# Nanobody substitutions against a DUF2187 domain-containing protein

Target, a DUF2187 domain-containing protein from Ligilactobacillus: MKALDVYYLAFKDVTCVTVPSLKFKVGQKIKDSQGDIFEIKSLSTFSGLKARKDVVNLIVQGKFEGDTVNLVEL

Starting nanobody, numbered sequentially along the chain: QVQLVESGGGLVQAGGSLRLSCAASGLTVSNYALGWFRQAPGKEREFVAAILVYGILEYADSVKGRFTISRDNSKNTQYLQMNSLKPEDTAVYYCAAERYVPSSSGRSQVYWGQGTQVTVSS

All structures and binding changes were computed predictions, not laboratory measurements.

## V53Y, Y54W, A96I, P102G

The model suggested that V53Y, Y54W, A96I and P102G left affinity far below that of the starting design, the initial reference. Originally, V53 lay against target Y7 and C16, Y54 against target D5 and F46, and A96 against target F11. Enlarging all three may have crowded the interface, but the mutant could not be placed reliably and no substitution could be singled out.

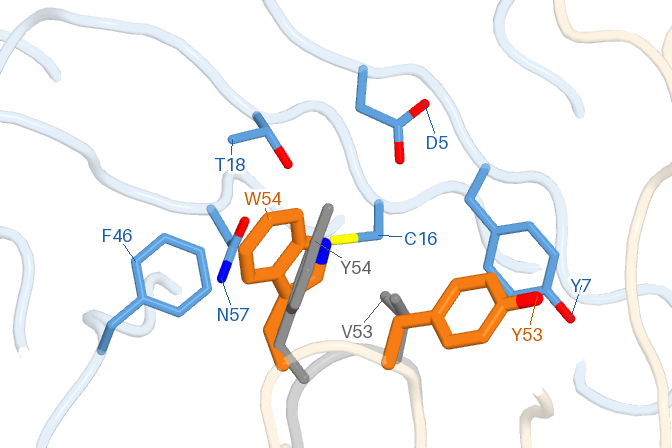
Y54W and V53Y near target D5, Y7, C16 and F46, with old side chains gray, new ones orange and target residues blue. The close-ups each come from a single predicted structure, whose polar contacts are dashed; only those that persist from model to model count as bonds in the text.

## E58D, E98D, Y100F, P102S

With E58D, E98D, Y100F and P102S, predicted affinity probably stayed level with the reference, which was retained. D58 kept the salt bridge to target K12 but lost the hydrogen bond to target S42. D98 still hydrogen-bonded to the backbone of target A10 and F11, and F100 still covered target Y7 and L9. The shorter acids apparently reached their main partners.

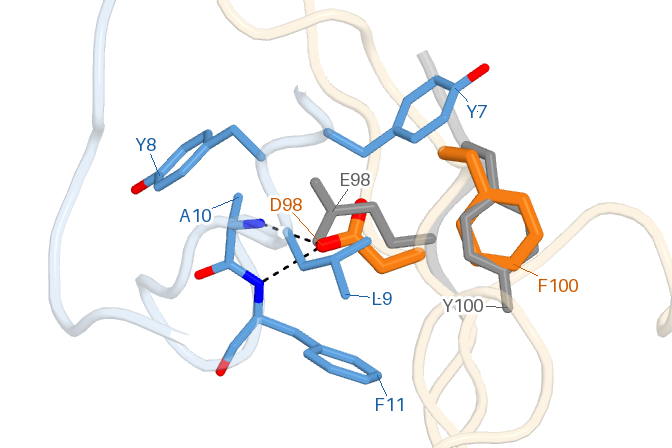
E98D and Y100F beside target Y7, L9, A10 and F11.

## V53E

V53E was flagged for a possible large loss of predicted affinity. The valine in CDR2 had rested on target Y7 and C16, and the mutant had no dependable pose. A carboxylate was probably costly to bury on this largely nonpolar patch, especially near the acidic target D5.

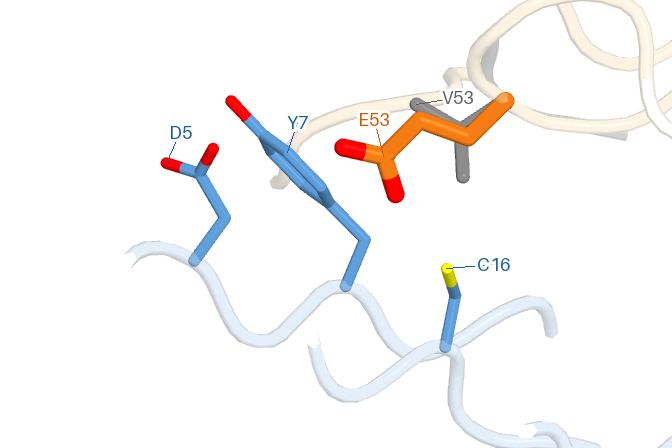
V53E laid onto the earlier design's pose, with target D5, Y7 and C16.

## A50M, I56V, Y100W, S103V

Modelling put affinity far lower than before for A50M, I56V, Y100W and S103V. In the reference, A50 met target F11, I56 met target N57 and I59, Y100 met target Y7 and L9, and S103 paired backbones with target V6. The bulk of methionine or tryptophan might have interfered, although the uncertain pose left the cause unresolved.

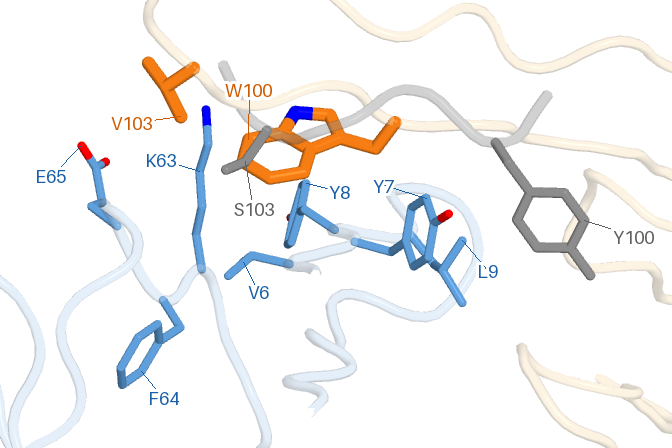
S103V and Y100W near target V6, Y7, Y8 and L9.

## A33L

The A33L mutant's predicted affinity probably sank far below the reference. The alanine methyl in CDR1 had fitted against target L9 and F11, whereas leucine yielded no trustworthy complex. Although those neighbours were hydrophobic, there seemed to be too little room for a larger side chain.

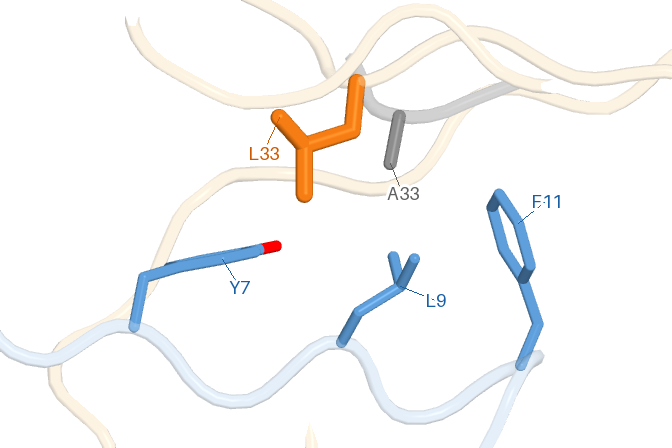
A33L beside target Y7, L9 and F11.

## Y32H, P102K

Y32H with P102K was flagged for a possible gain in predicted affinity. P102 in CDR3 had only grazed target V6 and Y7, while lysine formed a salt bridge with target D5 and lay along target Y7. Its long aliphatic stem and positive tip suited an aromatic ring next to an acid. Binder position 32 made no lasting contact either way, so P102K was the likelier cause, though it was not tested alone. Both substitutions entered the reference.

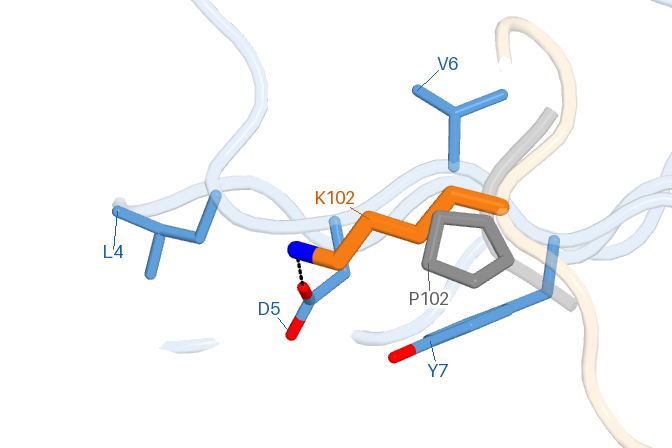
P102K beside target D5, V6 and Y7.

## A50K, Y54M, Y100F, K102G

The model indicated that A50K, Y54M, Y100F and K102G left affinity far below the new reference. No reliable pose emerged. The substitutions removed the Y54 and K102 side chains that had engaged target D5, and put a long, charged residue where A50 had met target F11. Any of these could have contributed.

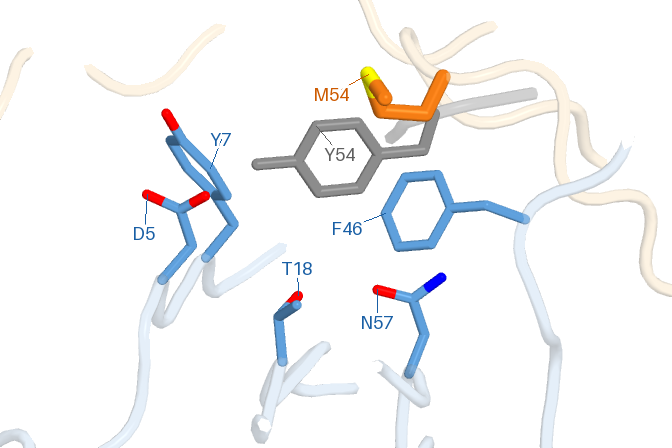
Y54M laid onto the earlier design's pose, with target D5, Y7 and F46.

## H32Y, Y100F, K102R, V110I

The computed affinity of the H32Y, Y100F, K102R and V110I mutant probably matched the reference, which stayed in place. Arginine reproduced lysine's contacts with target D5 and Y7, F100 stayed on target Y7 and L9, and I110 reached target A10 as well as F11. Restoring binder Y32 at no net cost supported the idea that the positive residue at 102 explained the earlier gain.

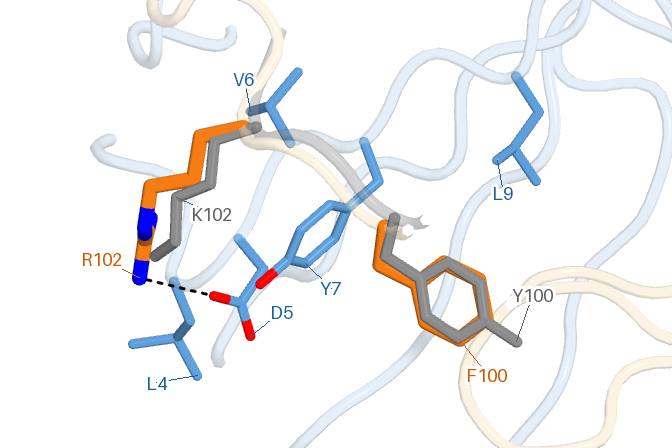
K102R and Y100F near target D5, Y7 and L9.

## Y54F, V101I

Y54F with V101I drew a flag for a possible loss of predicted affinity. Phenylalanine settled against target Y7, C16, F46 and N57 but lacked the hydroxyl that had hydrogen-bonded to target D5. Binder residue 101 only skimmed the target in either form. Broader packing apparently did not repay the lost hydrogen bond, though V101I could not be excluded as a cause.

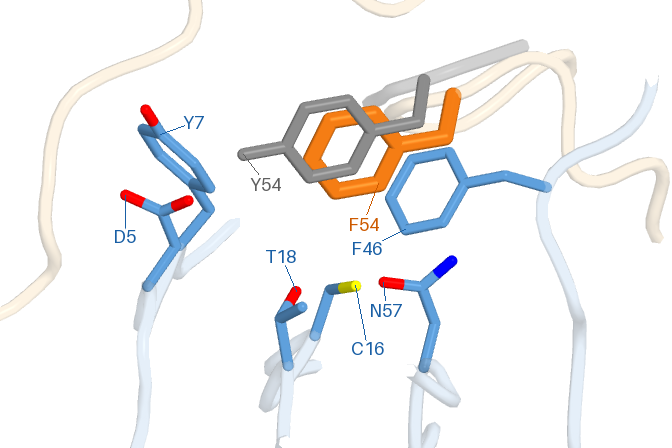
Y54F among target D5, Y7, C16, F46 and N57.

## Y100L

The model suggested that Y100L left affinity higher than before. Leucine touched target Y7 and L9 more lightly than tyrosine had, while binder S103 gained a hydrogen bond to the backbone of target Y8. Replacing the ring with a smaller hydrophobic group may have let CDR3 settle better along this target strand. The mutant became the reference.

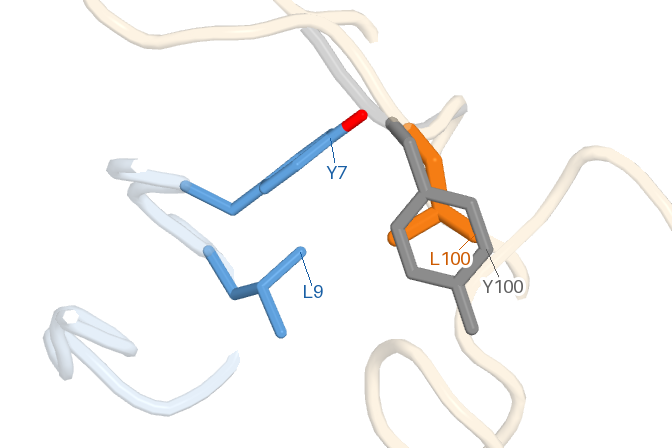
Y100L beside target Y7 and L9.

## A33L, G35D, V53L, L100I

With A33L, G35D, V53L and L100I, modelled affinity probably fell far below the reference. The mutant's placement was uncertain, as with A33L alone, so that substitution may have been sufficient. G35D also introduced a charge near target F11, and V53L added bulk by target Y7 and C16, but neither these nor L100I could be judged separately.

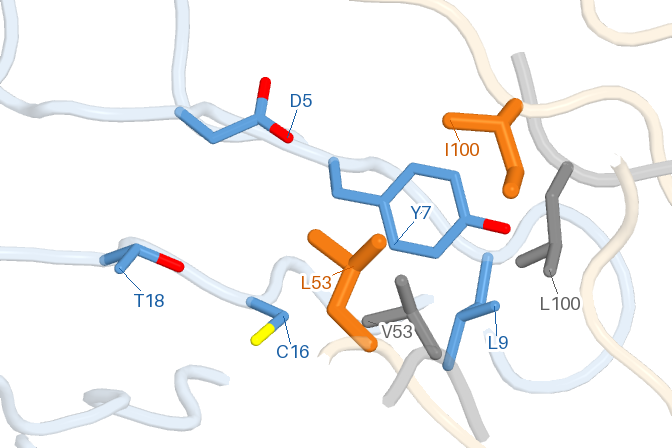
V53L and L100I near target Y7, L9 and C16.

## L34V, S103A

L34V with S103A was flagged as possibly neutral for predicted affinity, and neither was kept. Binder residue 34 remained at the fringe of target F11. A103 lost serine's packing against target V6 and its hydrogen bond to target Y8, yet still paired backbones with that valine. The serine hydroxyl thus looked dispensable, which cast doubt on the bond to target Y8 as the source of the Y100L gain.

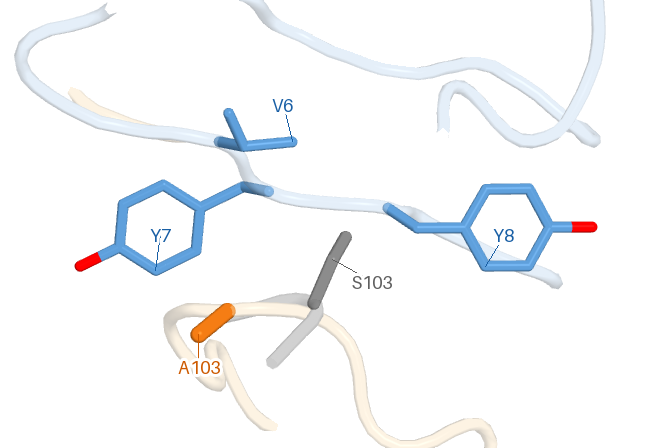
S103A beside target V6, Y7 and Y8.

## A33T

According to the model, A33T left affinity far lower than before. Threonine still sat against target L9 and F11, and binder Y54 picked up a contact with target N57, so the contacts did not explain the drop. Taken with A33L, it suggested a space too tight for even modest growth.

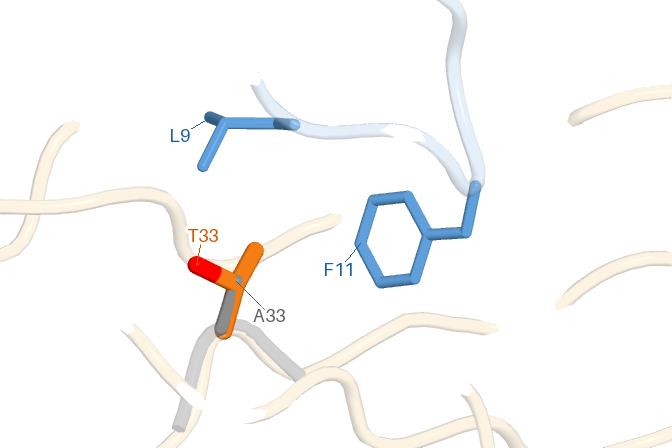
A33T beside target L9 and F11.

## Y54G

The Y54G mutant's predicted affinity probably dropped far below the reference. Glycine gave up both the hydrogen bond to target D5 and the ring packing against target F46, leaving only faint contact with target S44, F46 and N57. The loss exceeded that of the mutant carrying Y54F, suggesting that ring and hydroxyl both contributed.

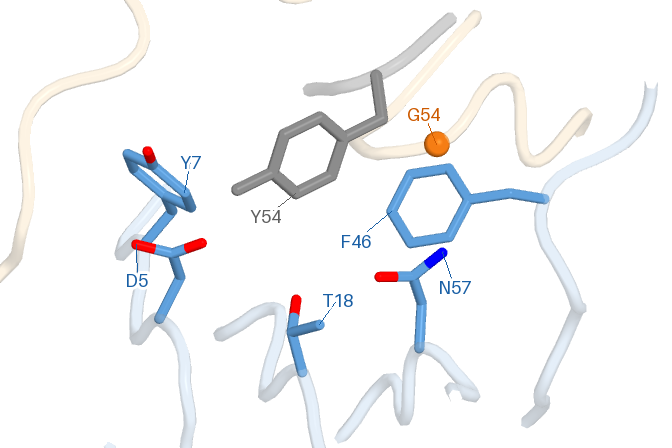
Y54G near target D5, F46 and N57.

## A33G, L52R, V53I, I56S

A33G, L52R, V53I and I56S together were flagged for a possible large loss of computed affinity. A33 and L52 had flanked target L9 and F11, V53 had met target Y7 and C16, and I56 had by now come to rest on target S44 and N57. Trimming this nonpolar binder surface and adding a charge plausibly spoiled the fit, but there was no credible pose to inspect.

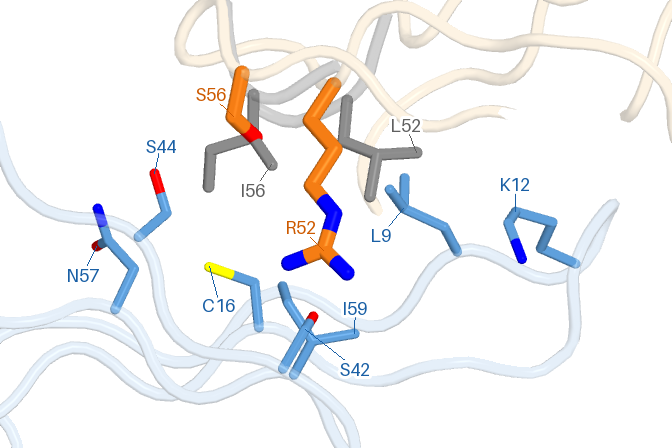
L52R and I56S laid onto the earlier design's pose, with target L9, K12, S44 and N57.

## V29I

The model suggested that V29I left affinity where it was. Neither side chain at this CDR1 position made sustained contact with the target, so the extra carbon presumably had little to act on. The reference kept valine.

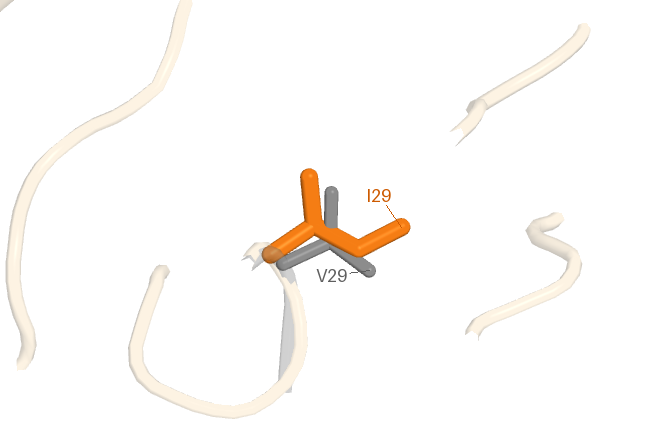
V29I, with no target residue close enough to be drawn.

## V29I, K102R, S105E, Q109T

With V29I, K102R, S105E and Q109T, predicted affinity probably rose above the reference. R102 kept the salt bridge to target D5 and the contact with target Y7, and the other three positions had no persistent target partner, so the contacts offered no explanation. V29I had been neutral alone and K102R had appeared in a neutral mutant, which hinted at an indirect effect of S105E, Q109T or the combination. All four entered the reference.

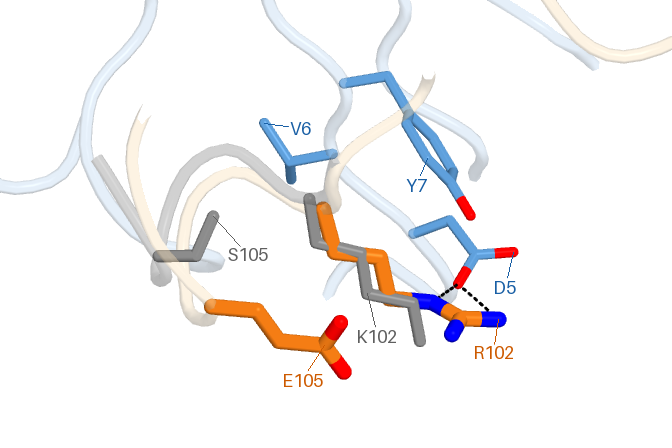
K102R and S105E, with target D5, V6 and Y7.

## L52I, S103F

L52I with S103F raised a flag for a possible loss of modelled affinity. Isoleucine held on to target L9 but no longer reached target F11. F103 kept the backbone pairing with target V6 and extended to target E65 and G66, while binder R102 gained a hydrogen bond to target Y7. Poorer enclosure of target F11 may have outweighed these additions, although the substitutions were not separated. Neither was kept.

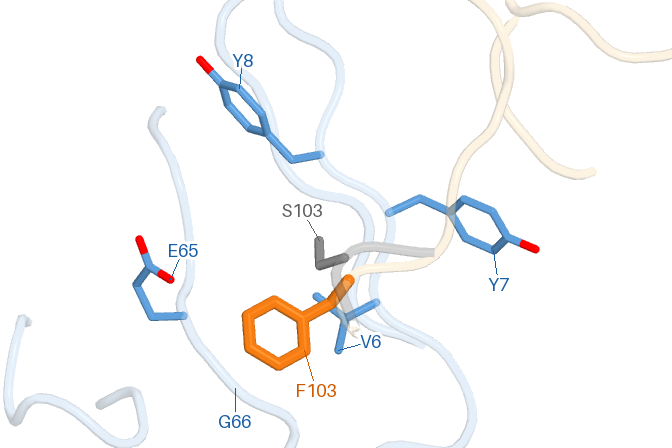
S103F near target V6, Y8, E65 and G66.

## V29I, Y32H, Y100L, P102R, S105E, Q109T

The best design overall carried these six substitutions and was predicted to bind far better than the starting nanobody, with a confidently modelled interface.

Final sequence: QVQLVESGGGLVQAGGSLRLSCAASGLTISNHALGWFRQAPGKEREFVAAILVYGILEYADSVKGRFTISRDNSKNTQYLQMNSLKPEDTAVYYCAAERLVRSSEGRSTVYWGQGTQVTVSS

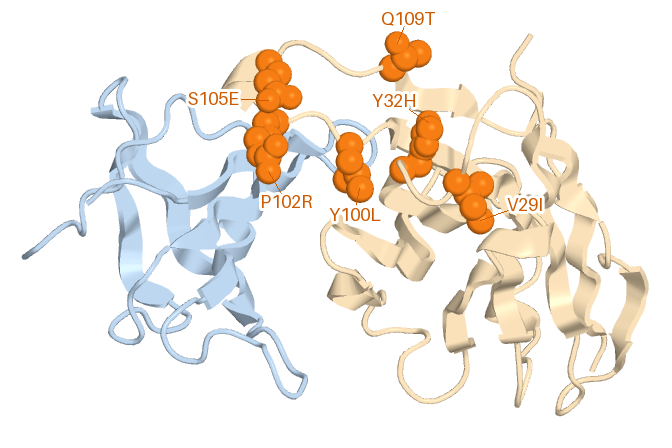
The whole final complex, with the target pale blue, the binder pale orange and side chains that differ from the start as orange spheres.

## What the predictions favored

Around target L9 and F11, the predictions favored a close-fitting nonpolar surface: alanines at binder positions 33, 50 and 96, together with F37, L52 and V110. The case for alanine was strongest at 33, since 50 and 96 changed only alongside other positions. An acid at binder 98 held the backbone of target A10 and F11, and another at 58 paired with target K12, which also lay against binder F47. Either glutamate or aspartate appeared to serve.

Along the target strand from D5 to L9, they favored binder V53 against target Y7 and neighbouring C16, Y54 reaching target D5 and F46, and lysine or arginine at 102 for a salt bridge to target D5. Leucine was preferred to tyrosine at binder 100. Binder 103 seemed to act mainly through its backbone, with serine or alanine tolerated.

The clearest things to avoid were enlarging binder A33, placing an acid at 53 and stripping away the Y54 side chain. Evidence from combined substitutions also argued, less firmly, against removing the Y54 hydroxyl, replacing L52, or adding bulk or charge at the small binder residues surrounding target F11.